# Exploring a minibinder against a WG repeat-containing protein

The target was a WG repeat-containing protein from Bacteroidota, possibly a single domain of it.

Target sequence: MTDTFRNHAVVLKDQDFVVIDRKEMVLYQVFKYDNGPDFSVDGLFRIVKDGKIGYADAKTYAVVIQPGFDCAFPFENGLARVSNNCKTEKQGEHSIWTSDDWKTIDKSGKIIQ

Starting binder sequence: QFLFSKFRLPKTTLEDYKNLPGYELIPLDETEEEEDEDGRPVTVHLYELKNKKTGQRYDVYHLKYEGEDTEAVFLPLN

All structures and changes in binding described here were computed rather than measured, with outcomes reflecting a model's assessment of each variant's interface.

## 1. Positions 8 and 21

The first candidate changed R to Q at position 8 and P to A at position 21, both in loops. The binder's R8 had hydrogen-bonded through its backbone to target E24, while P21 lay against target N35.

The pair was predicted to be neutral, and the starting design remained the current lead. Glutamine kept the backbone bond, which needs no particular side chain, while alanine only grazed N35.

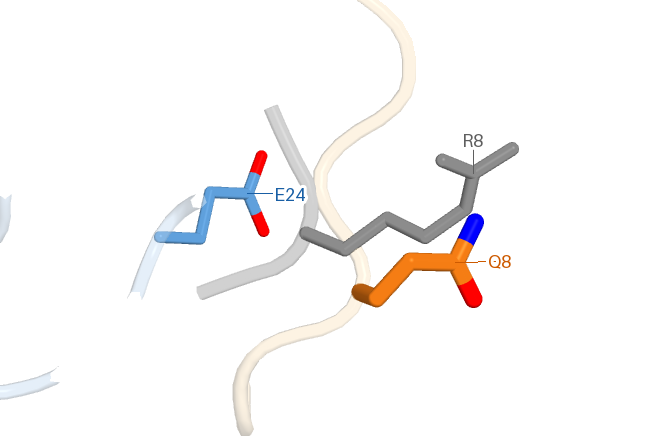
R to Q at binder position 8 near target E24, with the old side chain gray, the new one orange and target residues blue. Each close-up shows one of several predicted models, with close polar atoms joined by dashes; the discussion ignores those that don't recur across predictions.

## 2. Positions 7 and 56

This candidate combined F to L at position 7 with Q to R at position 56. Loop residue F7 had touched target A9, I20 and E24, and strand residue Q56 had rested on target F39.

It ranked about level and was set aside. The smaller leucine retained only E24, while arginine still met F39. The lost packing apparently mattered little, or was offset.

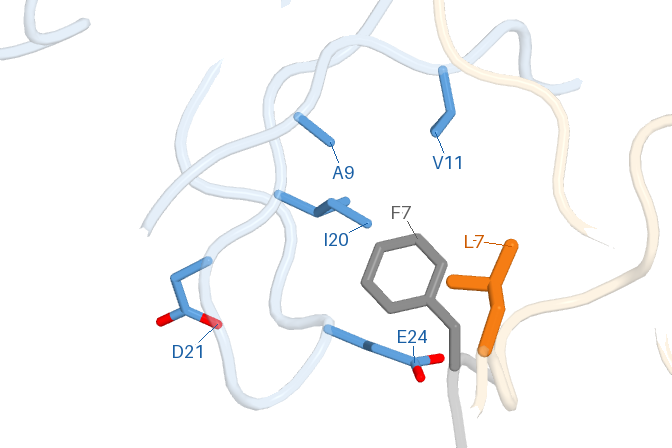
F to L at binder position 7, with target A9, V11, I20, D21 and E24.

## 3. Positions 12 and 77

Two loop substitutions followed: T to A at position 12 and L to M at position 77. The binder's T12 had touched target L12 and bonded to its backbone. L77 had contacted target V10, V30, P37 and F45, with a backbone hydrogen bond to target Y61.

The candidate came out ahead in the prediction and became the current lead. Alanine bonded backbone to backbone with L12. Methionine gave up P37 but added packing with target Y61 and a backbone bond to target S40. Its flexible chain may suit this hydrophobic pocket, though either substitution could explain the gain.

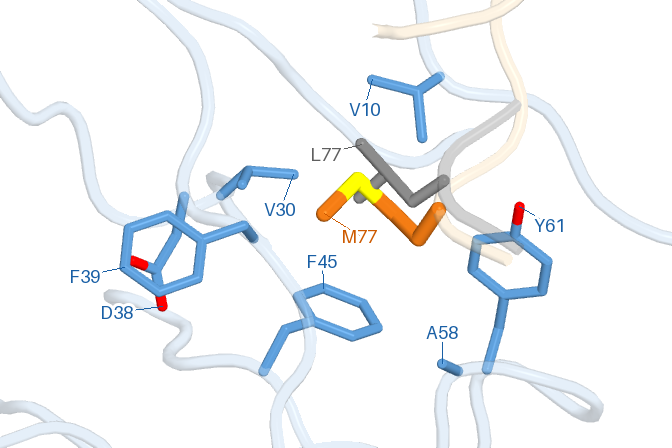
L to M at binder position 77, among target V10, V30, F45 and Y61.

## 4. Position 5

The substitution was S to W at position 5, a loop site with no lasting target contact.

It was predicted to be harmless, but was not kept. Tryptophan spread across the target from F5 through A9 and reached I20 and R22, while binder R8 lost its packing with target E24. More contact did not translate into a better ranking.

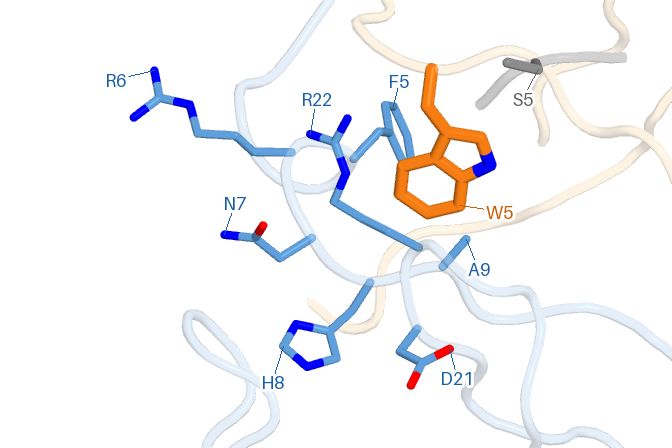
S to W at binder position 5 near target F5 through A9 and R22, with the old binder overlaid on the new pose.

## 5. Positions 12 and 61

Here A to V at position 12 accompanied Y to A at position 61. The binder's A12 had shared a backbone bond with target L12, and its strand residue Y61 had covered target M1 and F5.

The candidate ranked far worse and was dropped. Valine touched L12 without the bond, and alanine kept F5 but lost M1. Removing a large ring and introducing a branched side chain beside a backbone bond were both plausible costs.

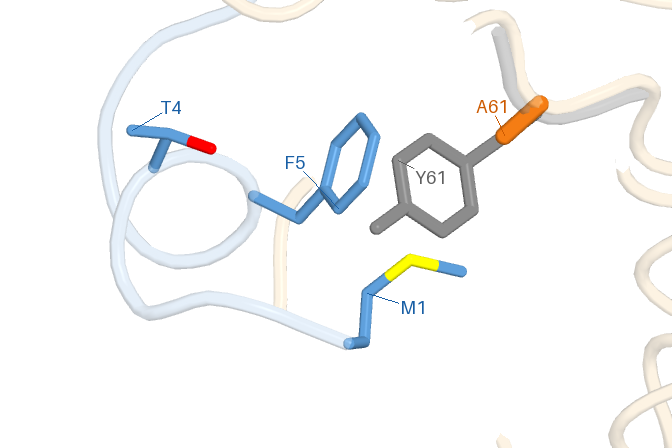
Y to A at binder position 61, with target M1, T4 and F5.

## 6. Position 8

R to Q at position 8 was now tried alone. In the current lead, this arginine lay against target E24.

The substitution was predicted to be tolerated, and the lead stood. Glutamine made a backbone bond to E24, suggesting that positive charge was unnecessary here despite the acidic neighbor.

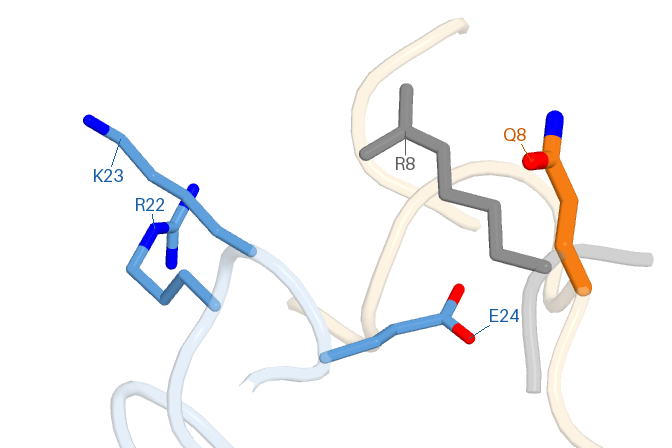
R to Q at binder position 8, beside target R22, K23 and E24.

## 7. Positions 32 and 56

Both substitutions fell in strands: E to F at position 32 and Q to D at position 56. The binder's E32 had touched target M1, and Q56 target F39.

The prediction put this candidate behind, so it was discarded. Neither new residue held a steady contact. Short, charged aspartate was probably a poor partner for the F39 ring, although losing M1 may also have counted.

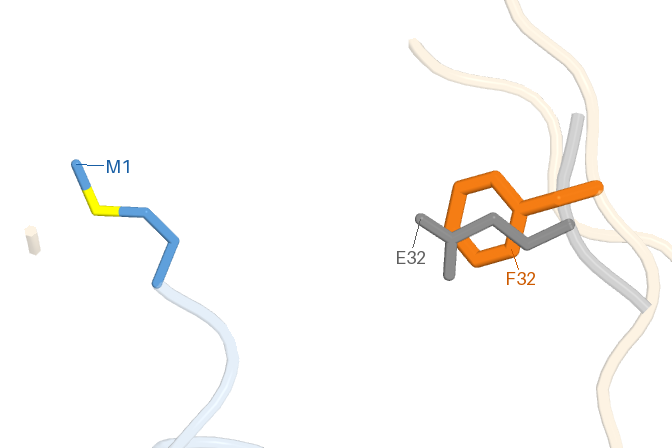
E to F at binder position 32, near target M1.

## 8. Positions 4 and 75

This candidate carried F to K at position 4 and L to T at position 75. Loop residue F4 had contacted target A9 and I20. Strand residue L75 had paired its backbone with target V10 and leaned on V10 and F17.

The combination was predicted to be damaging and was not retained. Lysine found no stable partner, and threonine kept only the backbone bond. Lost hydrophobic packing at either site could account for the decline.

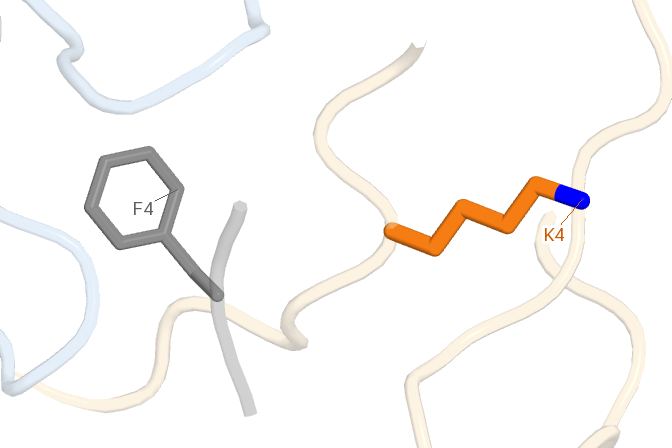
F to K at binder position 4, with the old binder overlaid on the new pose and no target residue close enough to draw.

## 9. Position 58

The sole substitution was Y to F at position 58. This strand tyrosine had rested on target P37 and hydrogen-bonded to its backbone.

The candidate ranked better and took over as the current lead. Phenylalanine gave up the bond but lay along target P37, D38 and F39. Removing the hydroxyl may have let the ring settle more fully against this loop.

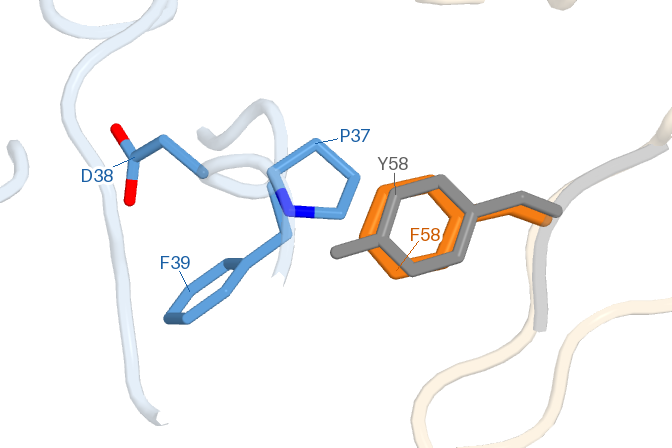
Y to F at binder position 58, against target P37, D38 and F39.

## 10. Positions 56 and 76

Q to R at position 56 returned alongside P to S at position 76. The binder's Q56 had touched target F39, while P76, in a strand, had contacted target T4 and F5.

The pair was predicted to be beneficial and was carried forward as the current lead. Arginine stayed on F39, serine only brushed the target, and binder Y23 and L49 gained contact with target P37. Removing proline may have relaxed the strand, but neither substitution was tested alone.

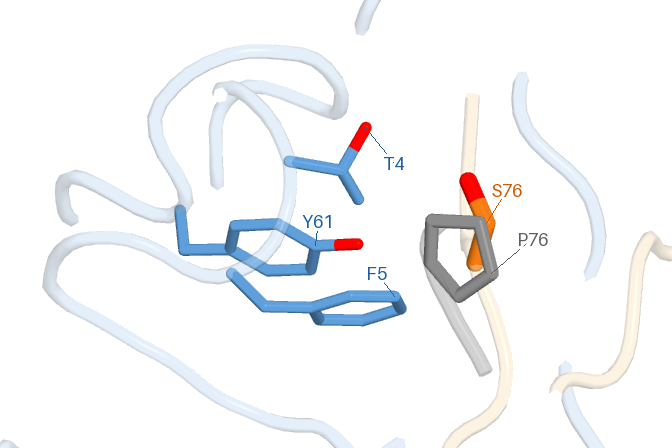
P to S at binder position 76, with target T4, F5 and Y61.

## 11. Positions 72 and 75

Within one strand, the candidate changed A to P at position 72 and L to I at position 75. The binder's A72 had no steady contact, whereas L75 touched target V10, F17 and P37.

The ranking hardly moved, leaving the lead in place. Proline made no lasting contact either. Isoleucine lost P37 but preserved the V10 backbone bond and packing with V10 and F17, probably enough for this site.

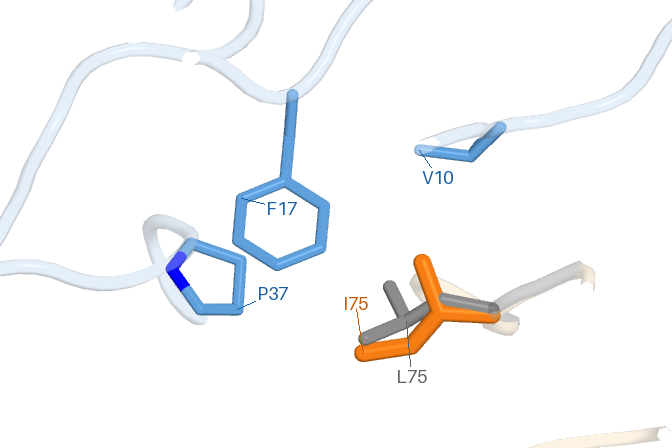
L to I at binder position 75, with target V10, F17 and P37.

## 12. Positions 2 and 56

The substitutions were F to H at position 2 and R to H at position 56. Loop residue F2 had skimmed target R6 and R22, and R56 had lain on target F39.

They were predicted to be neutral and were not adopted. Binder H2 made a backbone bond to R22, while H56 maintained the F39 contact, which evidently did not require arginine.

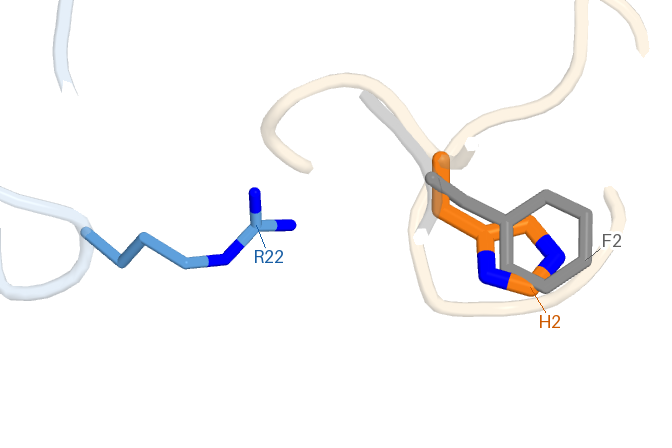
F to H at binder position 2, near target R22.

## 13. Position 11

K to R at position 11 altered a loop residue that had no persistent target contact.

The candidate came out level, and the lead was unchanged. Arginine formed a salt bridge with target E24. Such pairs may yield little when they must compete with surrounding water.

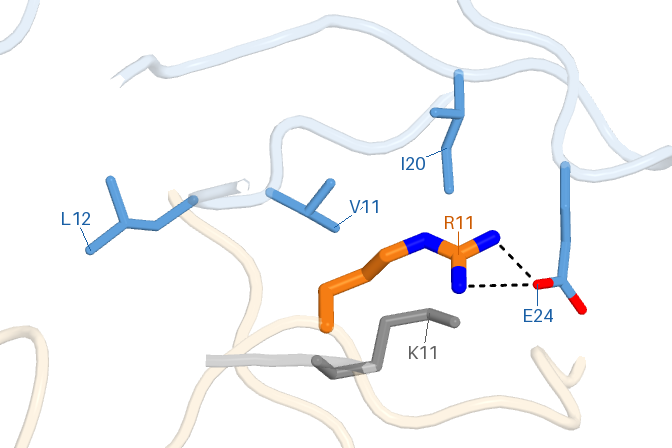
K to R at binder position 11, with target V11, L12, I20 and E24.

## 14. Position 51

This candidate changed N to H at position 51, where the strand asparagine had hydrogen-bonded to target D34.

The substitution was predicted to be tolerated, without displacing the lead. Histidine kept the bond and added packing with target Y33 and D34, while binder L49 lost target P37. Either polar side chain seemed adequate.

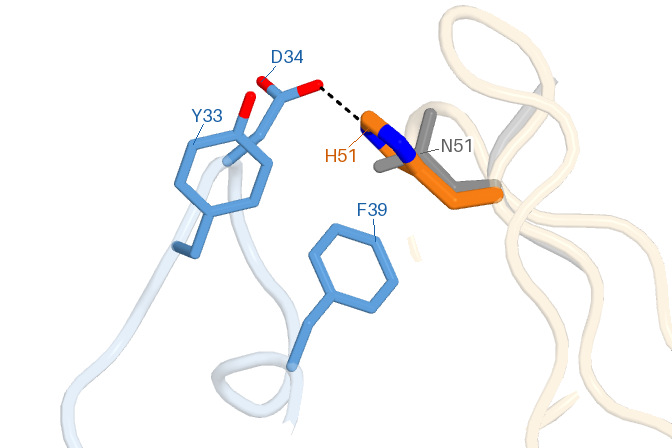
N to H at binder position 51, with target Y33, D34 and F39.

## 15. Positions 20 and 61

L to G at position 20 was paired with Y to F at position 61. The binder's loop residue L20 had touched target F17, and its Y61 had covered target M1 and F5.

The candidate ranked worse and was left behind. Phenylalanine kept both contacts, but glycine had none, and binder Y23 lost its bonds to the backbone of target Y33 and D34. A loosened loop around position 20 was one plausible cause, though the missing hydroxyl could not be excluded.

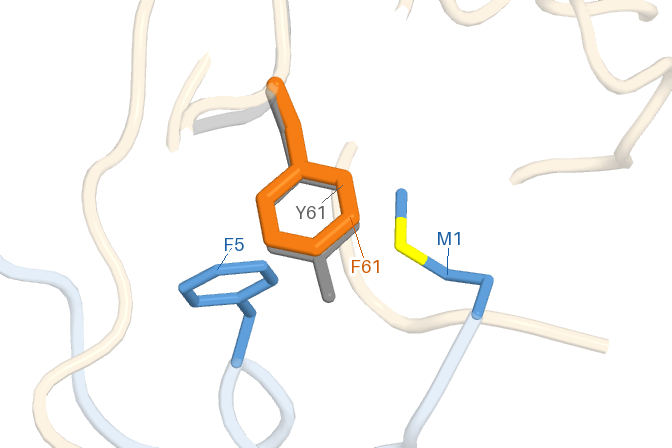
Y to F at binder position 61, against target M1 and F5.

## 16. Positions 6 and 56

Next came K to M at position 6 and R to L at position 56. Loop residue K6 had grazed target E24, while R56 had contacted target F39.

The pair was predicted to be strongly deleterious and was rejected. The binder adopted a different pose, with leucine against target V11, K13, I20 and E24 and methionine lacking a steady partner. These contacts did not explain why it moved.

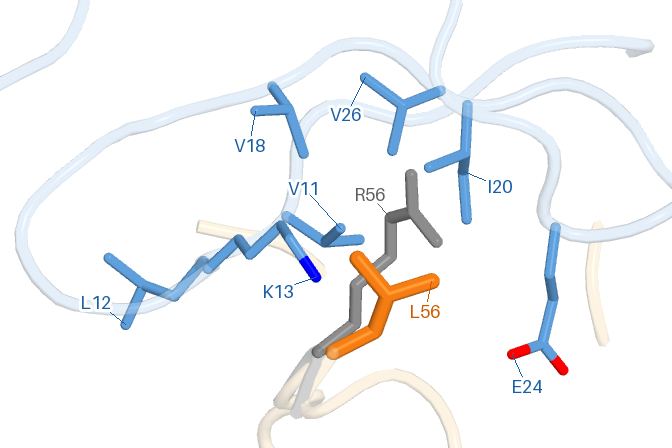
R to L at binder position 56 near target V11, K13, I20 and E24, with the old binder overlaid on the new pose.

## 17. Positions 56 and 73

This candidate made two strand substitutions, R to I at position 56 and V to I at position 73. The binder's R56 had met target F39, and V73 had lightly touched target V10 and V11.

It ranked much like the current lead, which was kept. Both isoleucines reproduced the old contacts. Hydrophobicity at position 56 therefore seemed an insufficient explanation for the previous result.

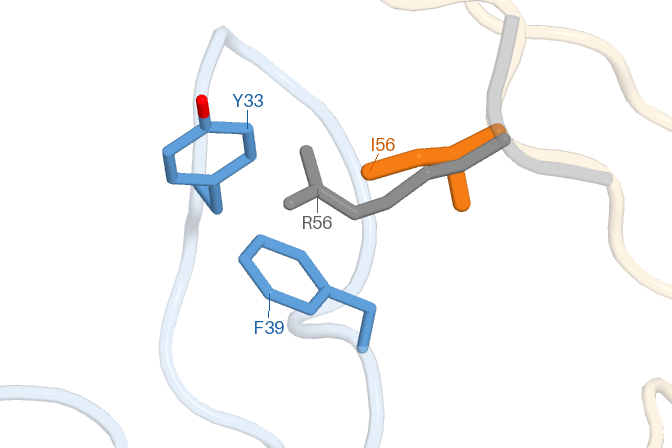
R to I at binder position 56, with target Y33 and F39.

## 18. Positions 12 and 75

A to V at position 12 reappeared with L to N at position 75. The binder's A12 had touched target L12, and L75 had contacted target V10, F17 and P37.

The combination was predicted to be harmful and was dropped. Valine still met L12. Asparagine kept the V10 backbone bond and touched V10 and F17, but lost P37, as did binder Y23 and L49. A polar amide probably suited this nonpolar patch poorly, although valine had also appeared in an earlier decline.

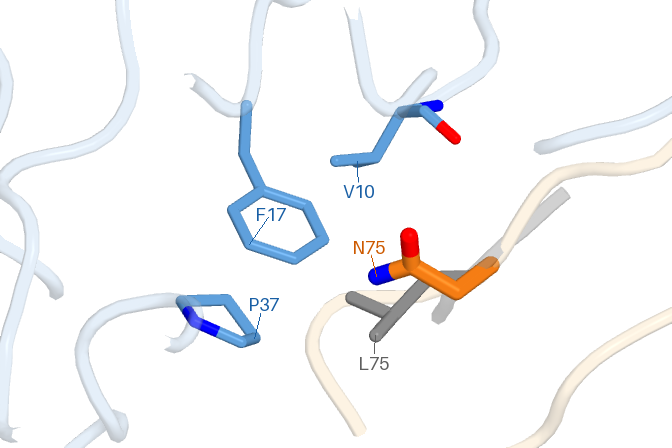
L to N at binder position 75, with target V10, F17 and P37.

## 19. Positions 9 and 58

The substitutions were L to Y at position 9 and F to Y at position 58. Loop residue L9 had touched target E24 and bonded to it through its backbone. F58 had lain along target P37, D38 and F39.

The candidate came out about even and was not kept. Binder Y9 preserved the E24 interactions, while Y58 traded F39 for bonds to the backbone of P37 and D38. Phenylalanine's earlier advantage may therefore have depended on the surrounding sequence.

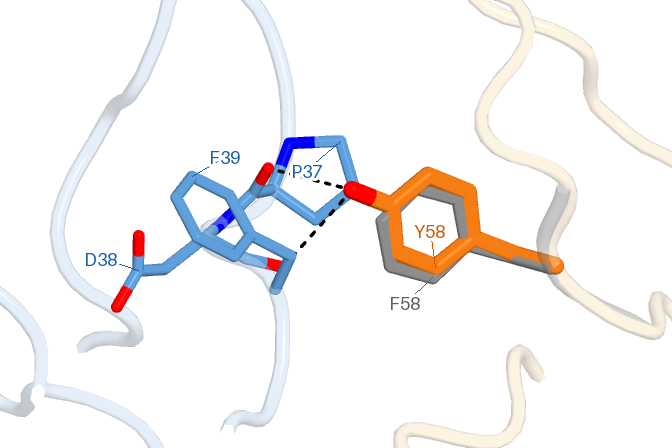
F to Y at binder position 58, with target P37, D38 and F39.

## The resulting design and the target's preferences

Candidate 10 was the best overall and ranked far better than the start, with a confidently predicted interface. It carried T to A at position 12, Q to R at position 56, Y to F at position 58, P to S at position 76 and L to M at position 77.

Final binder sequence: QFLFSKFRLPKATLEDYKNLPGYELIPLDETEEEEDEDGRPVTVHLYELKNKKTGRRFDVYHLKYEGEDTEAVFLSMN

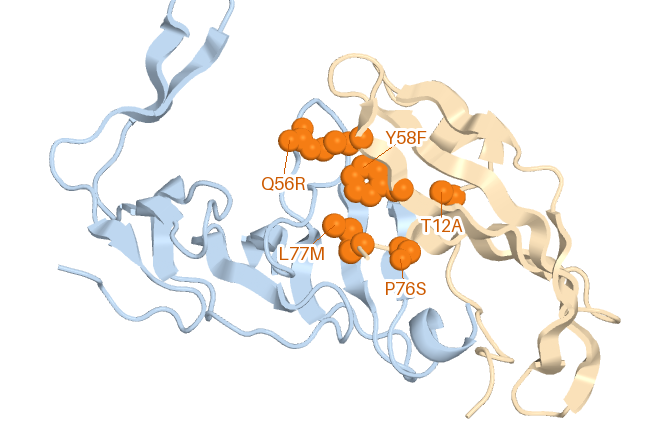
The final complex, with the target pale blue, the binder pale orange and side chains that differ from the start as orange spheres.

The predictions favored a hydrophobic anchor near the binder's C terminus: leucine or isoleucine at position 75, backbone-paired with target V10, and methionine at 77 among target V30, F45, A58 and Y61. Binder F74, never varied, covered target F5, A9 and V11. The leading design also had small residues at 12 and 76, and rings at 4, beside target A9, and 61, beside target M1 and F5.

Along the target loop from Y33 to F39, the predictions favored an aromatic residue at binder position 58, with phenylalanine ahead when tested alone. They accepted asparagine or histidine at 51 for bonding to target D34, and glutamine, arginine, histidine or isoleucine at 56 against target F39. Binder Y23 supplied hydrogen bonds to this loop's backbone. Extra contacts from positions 5 and 11 brought no predicted gain.

The predictions argued against polar residues at 75, valine at 12, lysine at 4, glycine at 20 and replacing tyrosine at 61. They also disfavored the candidates with aspartate or leucine at 56, phenylalanine at 32 or methionine at 6. All these warnings came from paired substitutions, so individual blame remained uncertain.